# Changes to an antibody Fv against a mycobacterial DUF222 domain-containing protein

The target was a DUF222 domain-containing protein from Mycobacterium, possibly just one domain of it.

Target sequence: MEQLLKRVEKGSQVRGSDDDRVLEELKLHRDATPEGDLRSALAWLCNAQSRITSSPTTAHSREVLLAAYEVKRILATAGGTRR

Starting Fv, numbered sequentially along each chain: VH: EVQLVESGGGLVQPGGSLRLSCAASGFTFNDYFIHWVRQAPGKGLEWVASISPERGSTYYADSVKGRFTISADTSKNTAYLQMNSLRAEDTAVYYCAREGNFSLDYWGQGTLVTVSS VL: DIQMTQSPSSLSASVGDRVTITCRASQRVYEVDGVAWYQQKPGKAPKLLIYSDTTLQSGVPSRFSGSRSGTDFTLTISSLQPEDFATYYCQQDSPPTLFTFGQGTKVEIK

The predicted pose of the binder on its target:
Amino acid sequence: MEQLLKRVEKGSQVRGSDDDRVLEELKLHRDATPEGDLRSALAWLCNAQSRITSSPTTAHSREVLLAAYEVKRILATAGGTRR
Amino acid sequence: EVQLVESGGGLVQPGGSLRLSCAASGFTFNDYFIHWVRQAPGKGLEWVASISPERGSTYYADSVKGRFTISADTSKNTAYLQMNSLRAEDTAVYYCAREGNFSLDYWGQGTLVTVSS
Amino acid sequence: DIQMTQSPSSLSASVGDRVTITCRASQRVYEVDGVAWYQQKPGKAPKLLIYSDTTLQSGVPSRFSGSRSGTDFTLTISSLQPEDFATYYCQQDSPPTLFTFGQGTKVEIK
Repeated sequence: MEQLLKRVEKGSQVRGSDDDRVLEELKLHRDATPEGDLRSALAWLCNAQSRITSSPTTAHSREVLLAAYEVKRILATAGGTRR
Repeated sequence: EVQLVESGGGLVQPGGSLRLSCAASGFTFNDYFIHWVRQAPGKGLEWVASISPERGSTYYADSVKGRFTISADTSKNTAYLQMNSLRAEDTAVYYCAREGNFSLDYWGQGTLVTVSS
Repeated sequence: DIQMTQSPSSLSASVGDRVTITCRASQRVYEVDGVAWYQQKPGKAPKLLIYSDTTLQSGVPSRFSGSRSGTDFTLTISSLQPEDFATYYCQQDSPPTLFTFGQGTKVEIK
């Protein structure tokens, strides 16, 4: 997940063929995640990533980063102590 | 030419209300987050509020939550900041700014809000 | 919350001097987000100089440069010009707050 989120952050600034692969990997993680806050955040990230790949705007790029941060925040909280 | 023009500043008593406007031109309004940043006299910059005009998503600094409301009218390419329950510490020049490249690449010239008895 | 600690608060310098201003972030949030630097003259809106740590905004003279080492960020003016006397601010993204600014550095004529 950590490396996938790094690819998401880089893709938010540079359009590329990796955007479709990143989106498909995100969907796999979302679909494998039980209902709850993490799945909701992954759904938001999938939606934002889909919008940037079809219509790249600076607002869409900001939203990808906001959604990626929410996923990171939840993962850090679920792991107990941030390190 | 990208332009942002603030209006609606003025003198108001504590507890009063004002609505600021940010009229945008020269760019596709829905493609950009719009931000309000304020600066008290002789002080530094403080982020206040942000909006995605396309989605209507809104974000606020803790110092203004519950008192200020950011909104946008995409048909007029205009963002608004409704300021209620104003306090002396809200006295500042209020700028609106557009976000590009995760930074504020274009700013208006600001509008002064003075909250004083 | 991320805090940006900017130093110095003020400095006096002469035309032609090399000027260095630093910002320290309490933590880094995103891989691709960098620090932005703004110039503000009295009575004027801030002007973007540098974004993404090191990238000059269009129209900004090459005497301005930015650098980064971990959570320490530096703005350098290689040869100070009369028009560079101003206050400088750094800025970083800080979710859930969208932006955090440093407190500013005033560059004055000596």

Nothing here was measured: all structures and effects on binding are computational predictions.

## Histidine in place of H:Tyr32

The first mutant put histidine in place of H:Tyr32, a change predicted to stabilize binding. (H: and L: mark the binder's heavy and light chains; unprefixed residues are the target's.) In CDR-H1, the tyrosine had rested against Thr58, whereas the smaller histidine only grazed Thr58 and Ala59. Elsewhere, H:Arg55 gained a hydrogen bond to Asn47, so the benefit may have been indirect. This mutant became the baseline, the best design so far.

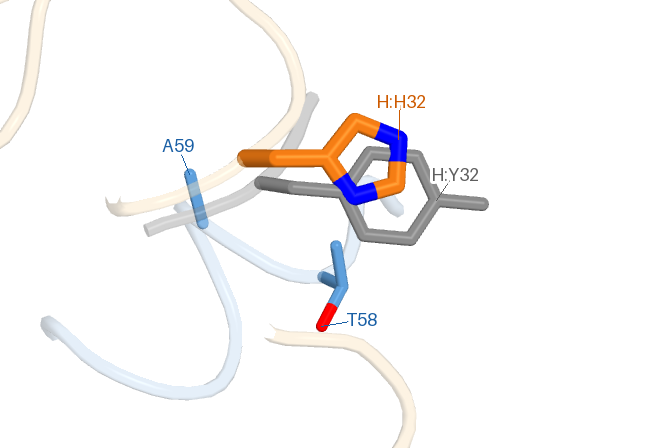
Histidine in place of H:Tyr32 near Thr58 and Ala59, with the old side chain gray, the new one orange and target residues blue. Only one of the repeated predictions is pictured each time, with dashes for its possible hydrogen bonds; the discussion ignores those that don't recur across predictions.

## Tryptophan in place of H:Phe33

The binder with tryptophan in place of H:Phe33 was predicted to underperform the baseline. The CDR-H1 phenylalanine had packed against Ala59, Arg62, Glu63 and Leu66. Tryptophan added a hydrogen bond to the Ala59 backbone but gave up Glu63. L:Phe99 gained contact with Arg62, while H:Arg55 lost its bond to Asn47. In these surroundings, the larger ring may have disturbed more than it added.

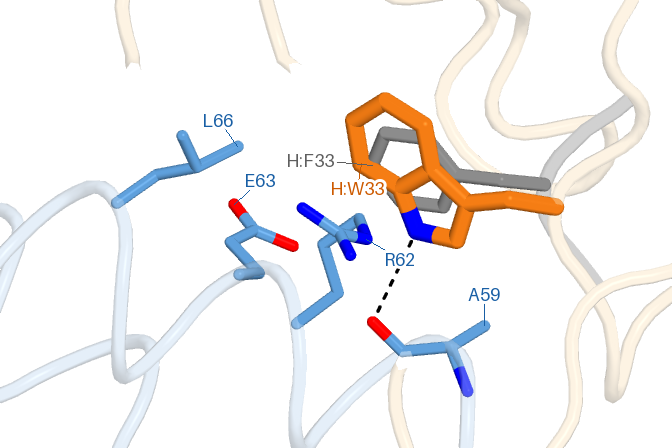
Tryptophan in place of H:Phe33, with Ala59, Arg62, Glu63 and Leu66.

## Tyrosine at H:33 and aspartate at H:54

With tyrosine in place of H:Phe33 and aspartate in place of H:Glu54, predicted binding was far weaker than the baseline's. No reliable pose emerged. In CDR-H2, the glutamate had formed a salt bridge with Arg51 and a hydrogen bond with His60. The shorter aspartate might have fallen short of them, or tyrosine's hydroxyl might have fitted poorly.

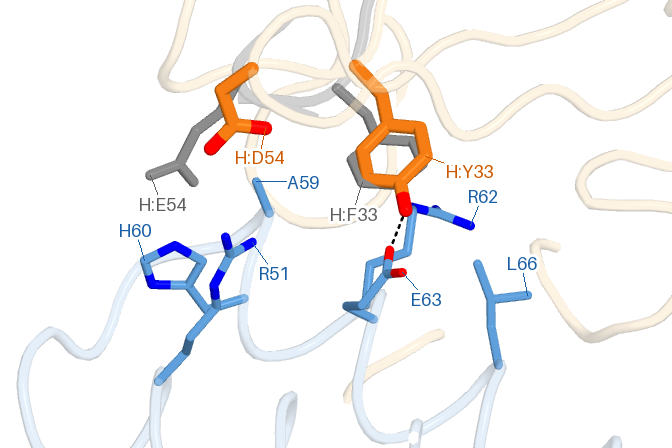
Tyrosine at H:33 and aspartate at H:54, with Arg51, Ala59, His60, Arg62, Glu63 and Leu66.

## Threonine at H:31 and valine at L:98

Threonine in place of H:Asp31, with valine in place of L:Leu98, was computed to destabilize binding. Threonine kept the Thr57 packing and the backbone bond with Ala59, adding a backbone bond to Thr58. In CDR-L3, valine lost leucine's faint contact with Arg62. Although H:Tyr59 gained a hydrogen bond to Glu63, the links from H:Glu54 to Arg51, H:Arg55 to Asn47 and L:Val32's backbone to Gln13 broke, perhaps outweighing the gains.

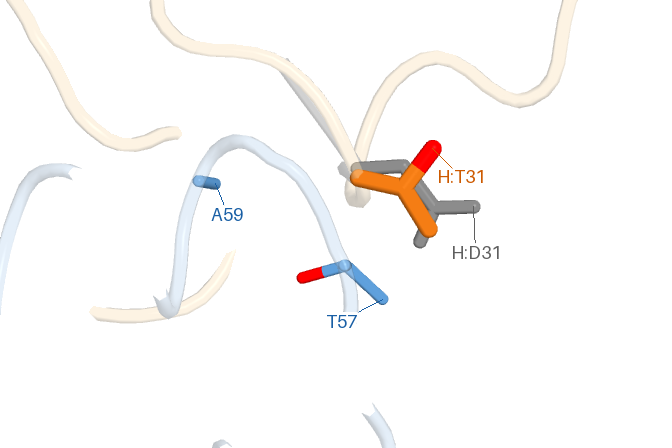
Threonine in place of H:Asp31, with Thr57 and Ala59.

## Serine at L:95 and glutamine at L:98

The mutant with serine in place of L:Pro95 and glutamine in place of L:Leu98 was predicted to fall far short of the baseline, and could not be placed with confidence. Proline had lain against Tyr69, and leucine had brushed Arg62. Making both positions polar may have cost CDR-L3 nonpolar surface as well as proline's rigidity.

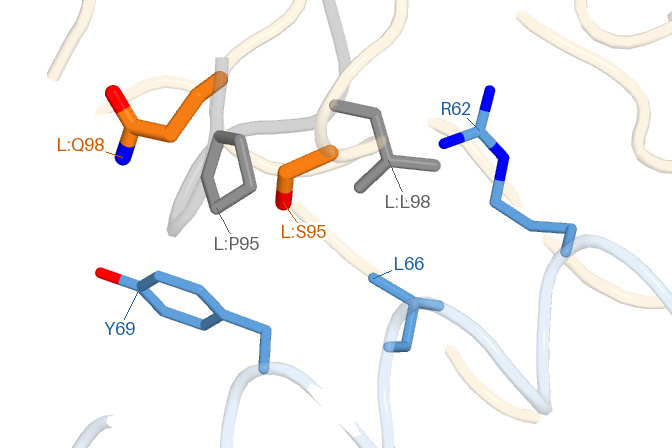
Serine at L:95 and glutamine at L:98, laid onto the baseline's pose, with Arg62, Leu66 and Tyr69.

## Asparagine at H:31 and L:30, aspartate at H:99

With asparagine in place of both H:Asp31 and L:Tyr30, and aspartate in place of H:Glu99, modelled binding was weaker than the baseline's. Both heavy-chain positions kept their contacts, including the salt bridge from H:99 to Arg62. In CDR-L1, tyrosine had spanned Glu9, Leu65 and Tyr69, but asparagine reached only Glu9.

L:Val32 and L:Pro95 picked up contacts, while H:Glu54 lost its salt bridge to Arg51 and L:Glu31 its backbone bond to Glu9. The missing aromatic ring was a plausible cause, though it was not tested alone.

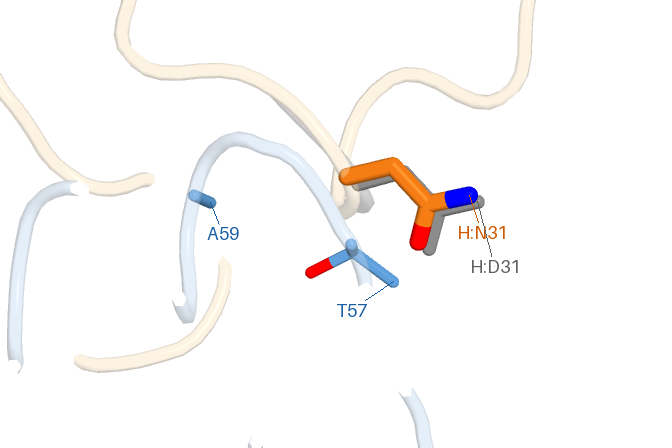
Asparagine in place of H:Asp31, with Thr57 and Ala59.

## Tryptophan at H:33 and aspartate at H:59

Tryptophan in place of H:Phe33, paired with aspartate in place of H:Tyr59, was predicted to be strongly destabilizing for binding. The pose was too uncertain to read. Both original rings had packed against Leu66, and a small, charged aspartate in CDR-H2 would probably cover that nonpolar side chain poorly.

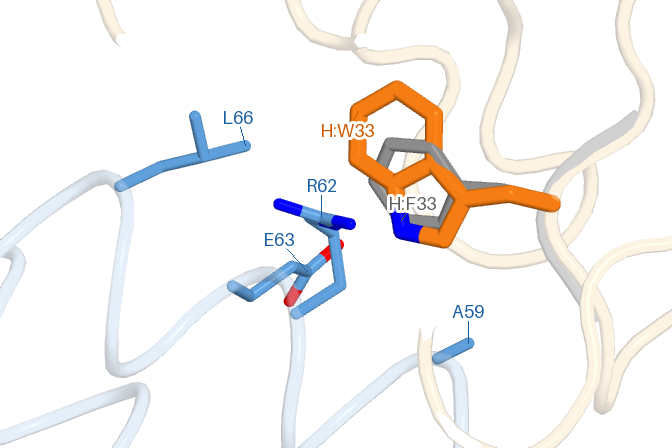
Tryptophan in place of H:Phe33, laid onto the baseline's pose, with Ala59, Arg62, Glu63 and Leu66.

## Asparagine at H:31, lysine at H:55 and histidine at L:98

The binder with asparagine in place of H:Asp31, lysine in place of H:Arg55 and histidine in place of L:Leu98 was predicted to underperform the baseline by a wide margin. The CDR-H2 arginine had bonded to Asn47 and paired with Glu63, while lying close to the like-charged Arg51. Lysine retained the charge, but without a dependable pose the contacts could not explain the drop.

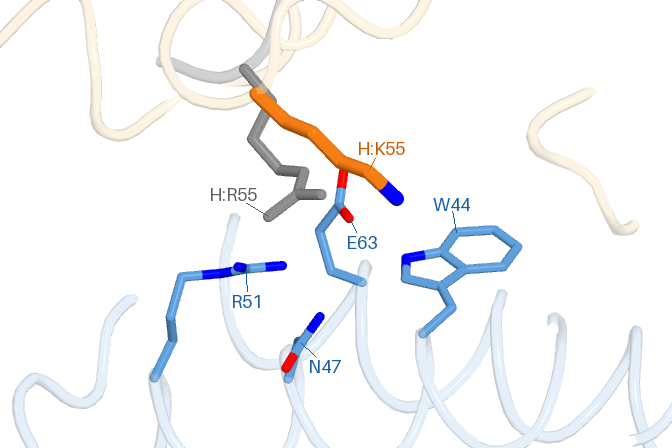
Lysine in place of H:Arg55, with Trp44, Asn47, Arg51 and Glu63.

## Leucine in place of L:Ser52

With leucine in place of L:Ser52, predicted binding was about the same as the baseline's. The CDR-L2 serine had made no lasting target contact, whereas leucine reached Gln13. Nonpolar packing against a polar side chain apparently added little, and the change was not kept.

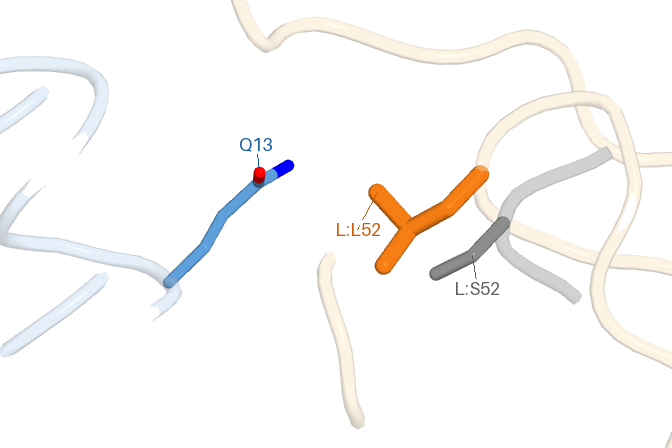
Leucine in place of L:Ser52, with Gln13.

## Lysine at L:32, leucine at L:95 and aspartate at L:98

Lysine in place of L:Val32, leucine in place of L:Pro95 and aspartate in place of L:Leu98 were together computed to destabilize binding severely. The CDR-L1 valine had engaged Lys10 and Gln13; lysine lay against Leu65 instead, possibly repelled by Lys10. Leucine traded proline's Tyr69 contact for Leu65 and Leu66, and aspartate found no steady partner.

L:Pro96 and L:Phe99 gained packing, but H:Arg55 lost Asn47 and its packing on Arg51, and H:Phe102 lost Gln13. The disturbance thus reached both chains.

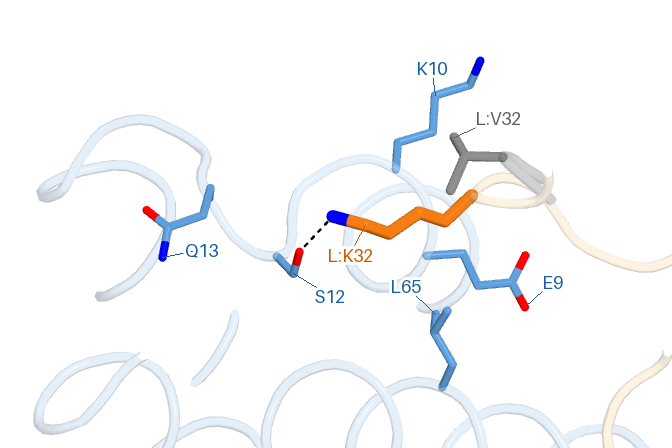
Lysine in place of L:Val32, with Glu9, Lys10, Ser12, Gln13 and Leu65.

## Glutamine at H:100 and glutamate at H:102

The mutant with glutamine in place of H:Gly100 and glutamate in place of H:Phe102 was predicted to outbind the baseline. In CDR-H3, glutamine packed against Thr58, which glycine had hardly reached. Glutamate kept phenylalanine's contacts with Arg62 and Leu65 but not those with Gln13 and Ser61. New backbone hydrogen bonds joined H:Asn101 to Thr58 and L:Pro95 to Tyr69, while H:Arg55 lost Asn47.

Fuller packing at Thr58 or a negative charge near Arg62 could have helped. Both changes entered the baseline.

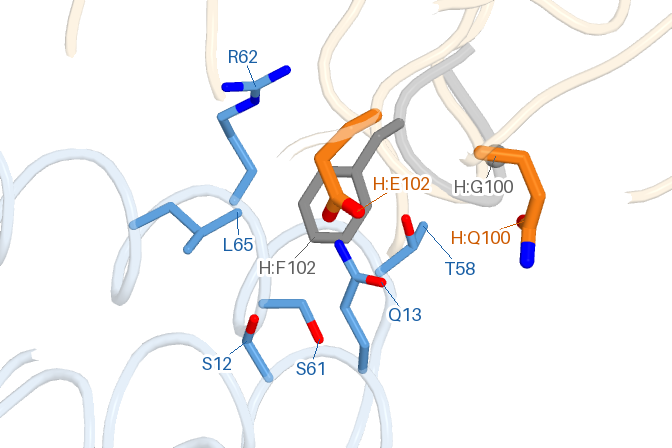
Glutamine at H:100 and glutamate at H:102, with Gln13, Thr58, Ser61, Arg62 and Leu65.

## Isoleucine in place of L:Pro95

With isoleucine in place of L:Pro95, computed binding was weaker than the new baseline's. Isoleucine touched Leu65 and Leu66 as well as Tyr69, but the backbone hydrogen bond to Tyr69 disappeared, as did L:Val29's packing on that residue. Proline's hold on the loop's shape probably mattered more than extra nonpolar surface.

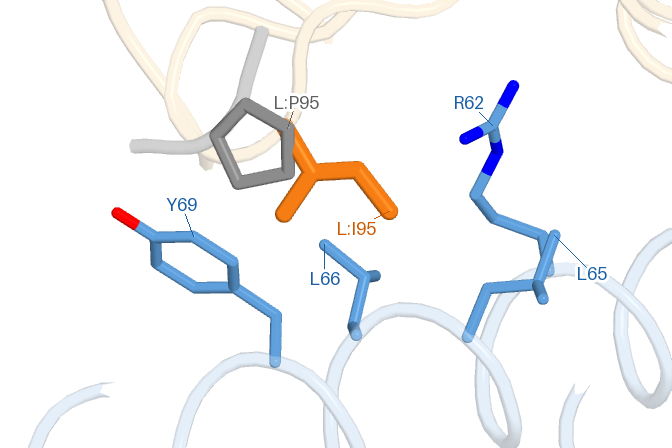
Isoleucine in place of L:Pro95, with Arg62, Leu65, Leu66 and Tyr69.

## Methionine in place of L:Asp33

The predicted effect of methionine in place of L:Asp33 was destabilizing for binding. Aspartate had only skimmed Gln13, and methionine packed against Leu65. However, L:Glu31 lost its contact with Lys6 and its backbone bond to Glu9, suggesting that the new packing pulled CDR-L1 out of position.

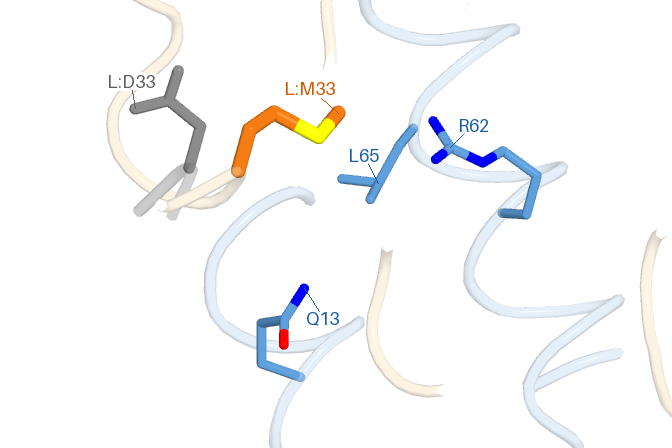
Methionine in place of L:Asp33, with Gln13, Arg62 and Leu65.

## Tryptophan at H:33, aspartate at H:101 and isoleucine at L:98

The binder with tryptophan in place of H:Phe33, aspartate in place of H:Asn101 and isoleucine in place of L:Leu98 was predicted to outperform the baseline. Tryptophan kept the packing on Ala59, Arg62 and Leu66 and hydrogen-bonded to the Ala59 backbone. Aspartate preserved the backbone bond to Thr58, and isoleucine settled against Leu66, which leucine had only brushed. H:Glu54 gained packing on His60 and L:Pro95 on Leu66, while H:Glu102 lost its packing on Arg62.

Tryptophan alone had lowered predicted binding earlier, so either its surroundings now suited it or the other changes outweighed its cost. All three were carried forward.

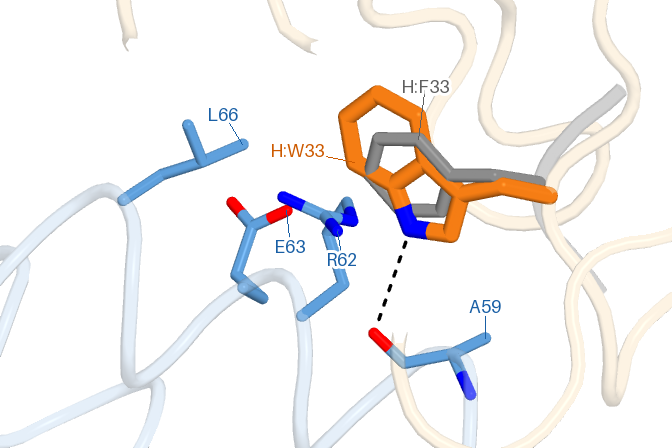
Tryptophan in place of H:Phe33, with Ala59, Arg62, Glu63 and Leu66.

## Threonine at H:101 and aspartate at H:102

With threonine in place of H:Asp101 and aspartate in place of H:Glu102, predicted binding was much weaker than the baseline's, and no trustworthy pose was found. In the baseline, H:Asp101 had bonded through its backbone to Thr58, while H:Glu102 hydrogen-bonded to Gln13 and packed against Leu65. Shortening the glutamate may have broken those contacts, or the branched threonine may have strained the loop.

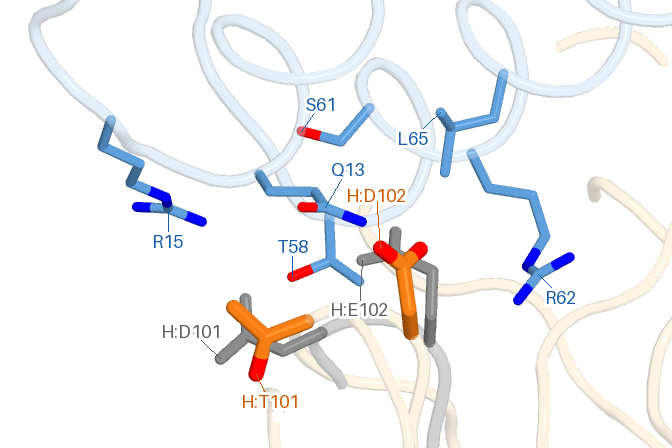
Threonine at H:101 and aspartate at H:102, with Gln13, Thr58, Arg62 and Leu65.

## Leucine at H:59 and lysine at H:99

Leucine in place of H:Tyr59, with lysine in place of H:Glu99, was computed to be highly destabilizing for binding. The complex could not be modelled confidently. The CDR-H3 glutamate had formed a salt bridge with Arg62, which lysine would be expected to repel, though losing tyrosine's ring at Leu66 could also have contributed.

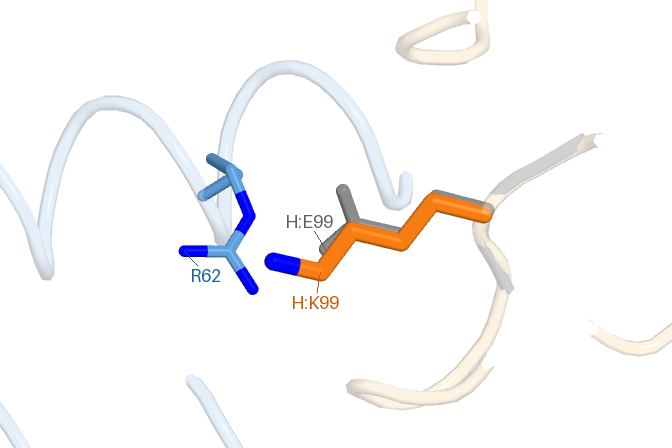
Lysine in place of H:Glu99, laid onto the baseline's pose, with Arg62.

## Leucine at H:30, histidine at L:30 and glutamine at L:99

The mutant with leucine in place of H:Asn30, histidine in place of L:Tyr30 and glutamine in place of L:Phe99 was predicted to trail the baseline badly. Leucine, like asparagine, scarcely met Ala59. Histidine hydrogen-bonded to Glu9 and touched Tyr69 but lost tyrosine's packing and hydrogen bond with Leu65. Glutamine only grazed Arg62, where phenylalanine had packed, and H:Glu54 lost its packing on His60. Giving up the large light-chain rings was the likeliest cost.

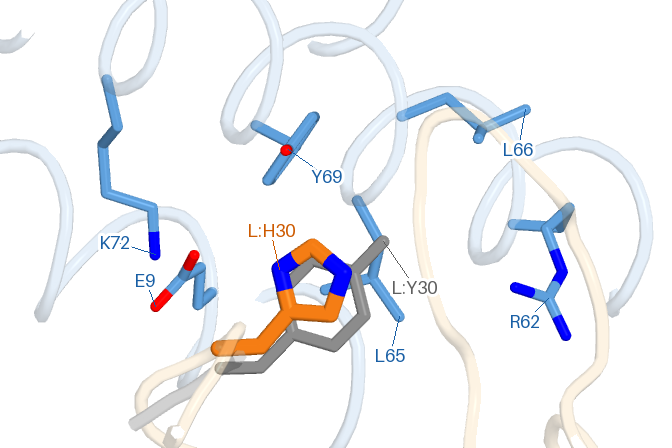
Histidine in place of L:Tyr30, with Glu9, Arg62, Leu65, Leu66 and Tyr69.

## Leucine in place of H:Arg55

With leucine in place of H:Arg55, modelled binding roughly matched the baseline's. Leucine packed against Arg51 and Glu63, giving up the Glu63 salt bridge but also removing a positive charge beside Arg51. The two effects may have cancelled, and arginine stayed.

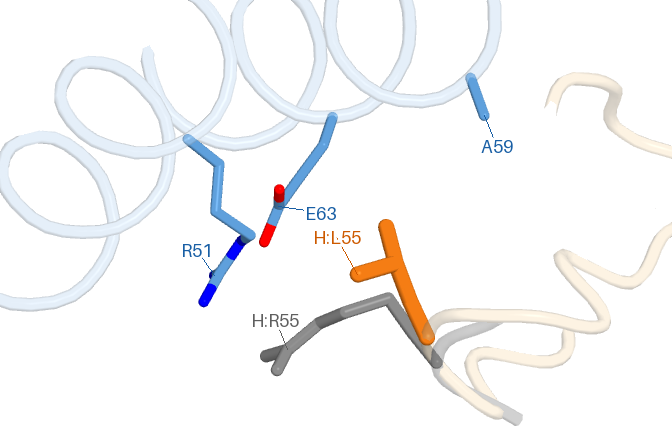
Leucine in place of H:Arg55, with Arg51, Ala59 and Glu63.

## The final design and what the target wants

The best design carried H:His32, H:Trp33, H:Gln100, H:Asp101, H:Glu102 and L:Ile98. It was predicted to bind far better than the starting Fv, with moderate confidence in the modelled interface.

Final sequence: VH: EVQLVESGGGLVQPGGSLRLSCAASGFTFNDHWIHWVRQAPGKGLEWVASISPERGSTYYADSVKGRFTISADTSKNTAYLQMNSLRAEDTAVYYCAREQDESLDYWGQGTLVTVSS VL: DIQMTQSPSSLSASVGDRVTITCRASQRVYEVDGVAWYQQKPGKAPKLLIYSDTTLQSGVPSRFSGSRSGTDFTLTISSLQPEDFATYYCQQDSPPTIFTFGQGTKVEIK

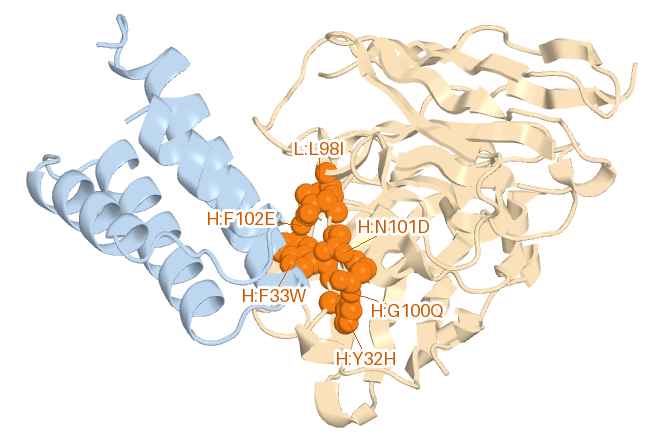
The final complex, with the target pale blue, the binder pale orange and side chains that differ from the start as orange spheres.

On this largely helical site, the predictions favored surrounding Arg62 with acids at H:99 and L:93 and aromatic rings at H:33 and L:99. The neighboring Leu65, Leu66 and Tyr69 suited nonpolar cover from L:Tyr30, H:Tyr59, L:Pro95 and L:Ile98. Around Thr57, Thr58 and Ala59, the favored arrangement combined backbone hydrogen bonds from H:Asp31 and H:Asp101 with packing from H:His32 and H:Gln100. Glutamates at H:54, H:102 and L:31 reached His60, Gln13 and Glu9 respectively, with L:Val32 resting against Lys10 and Gln13. H:55 and L:52 each tolerated leucine.

The predictions argued against replacing L:Pro95 or putting methionine at L:33. Less certainly, since these changes came only in combinations, they disfavored a positive charge facing Arg62, shorter acids at H:54 or H:102, polar residues at L:98, and smaller side chains at L:30, L:99 or H:59. Added contacts were not enough when they came at the expense of the loops' existing hold on the target.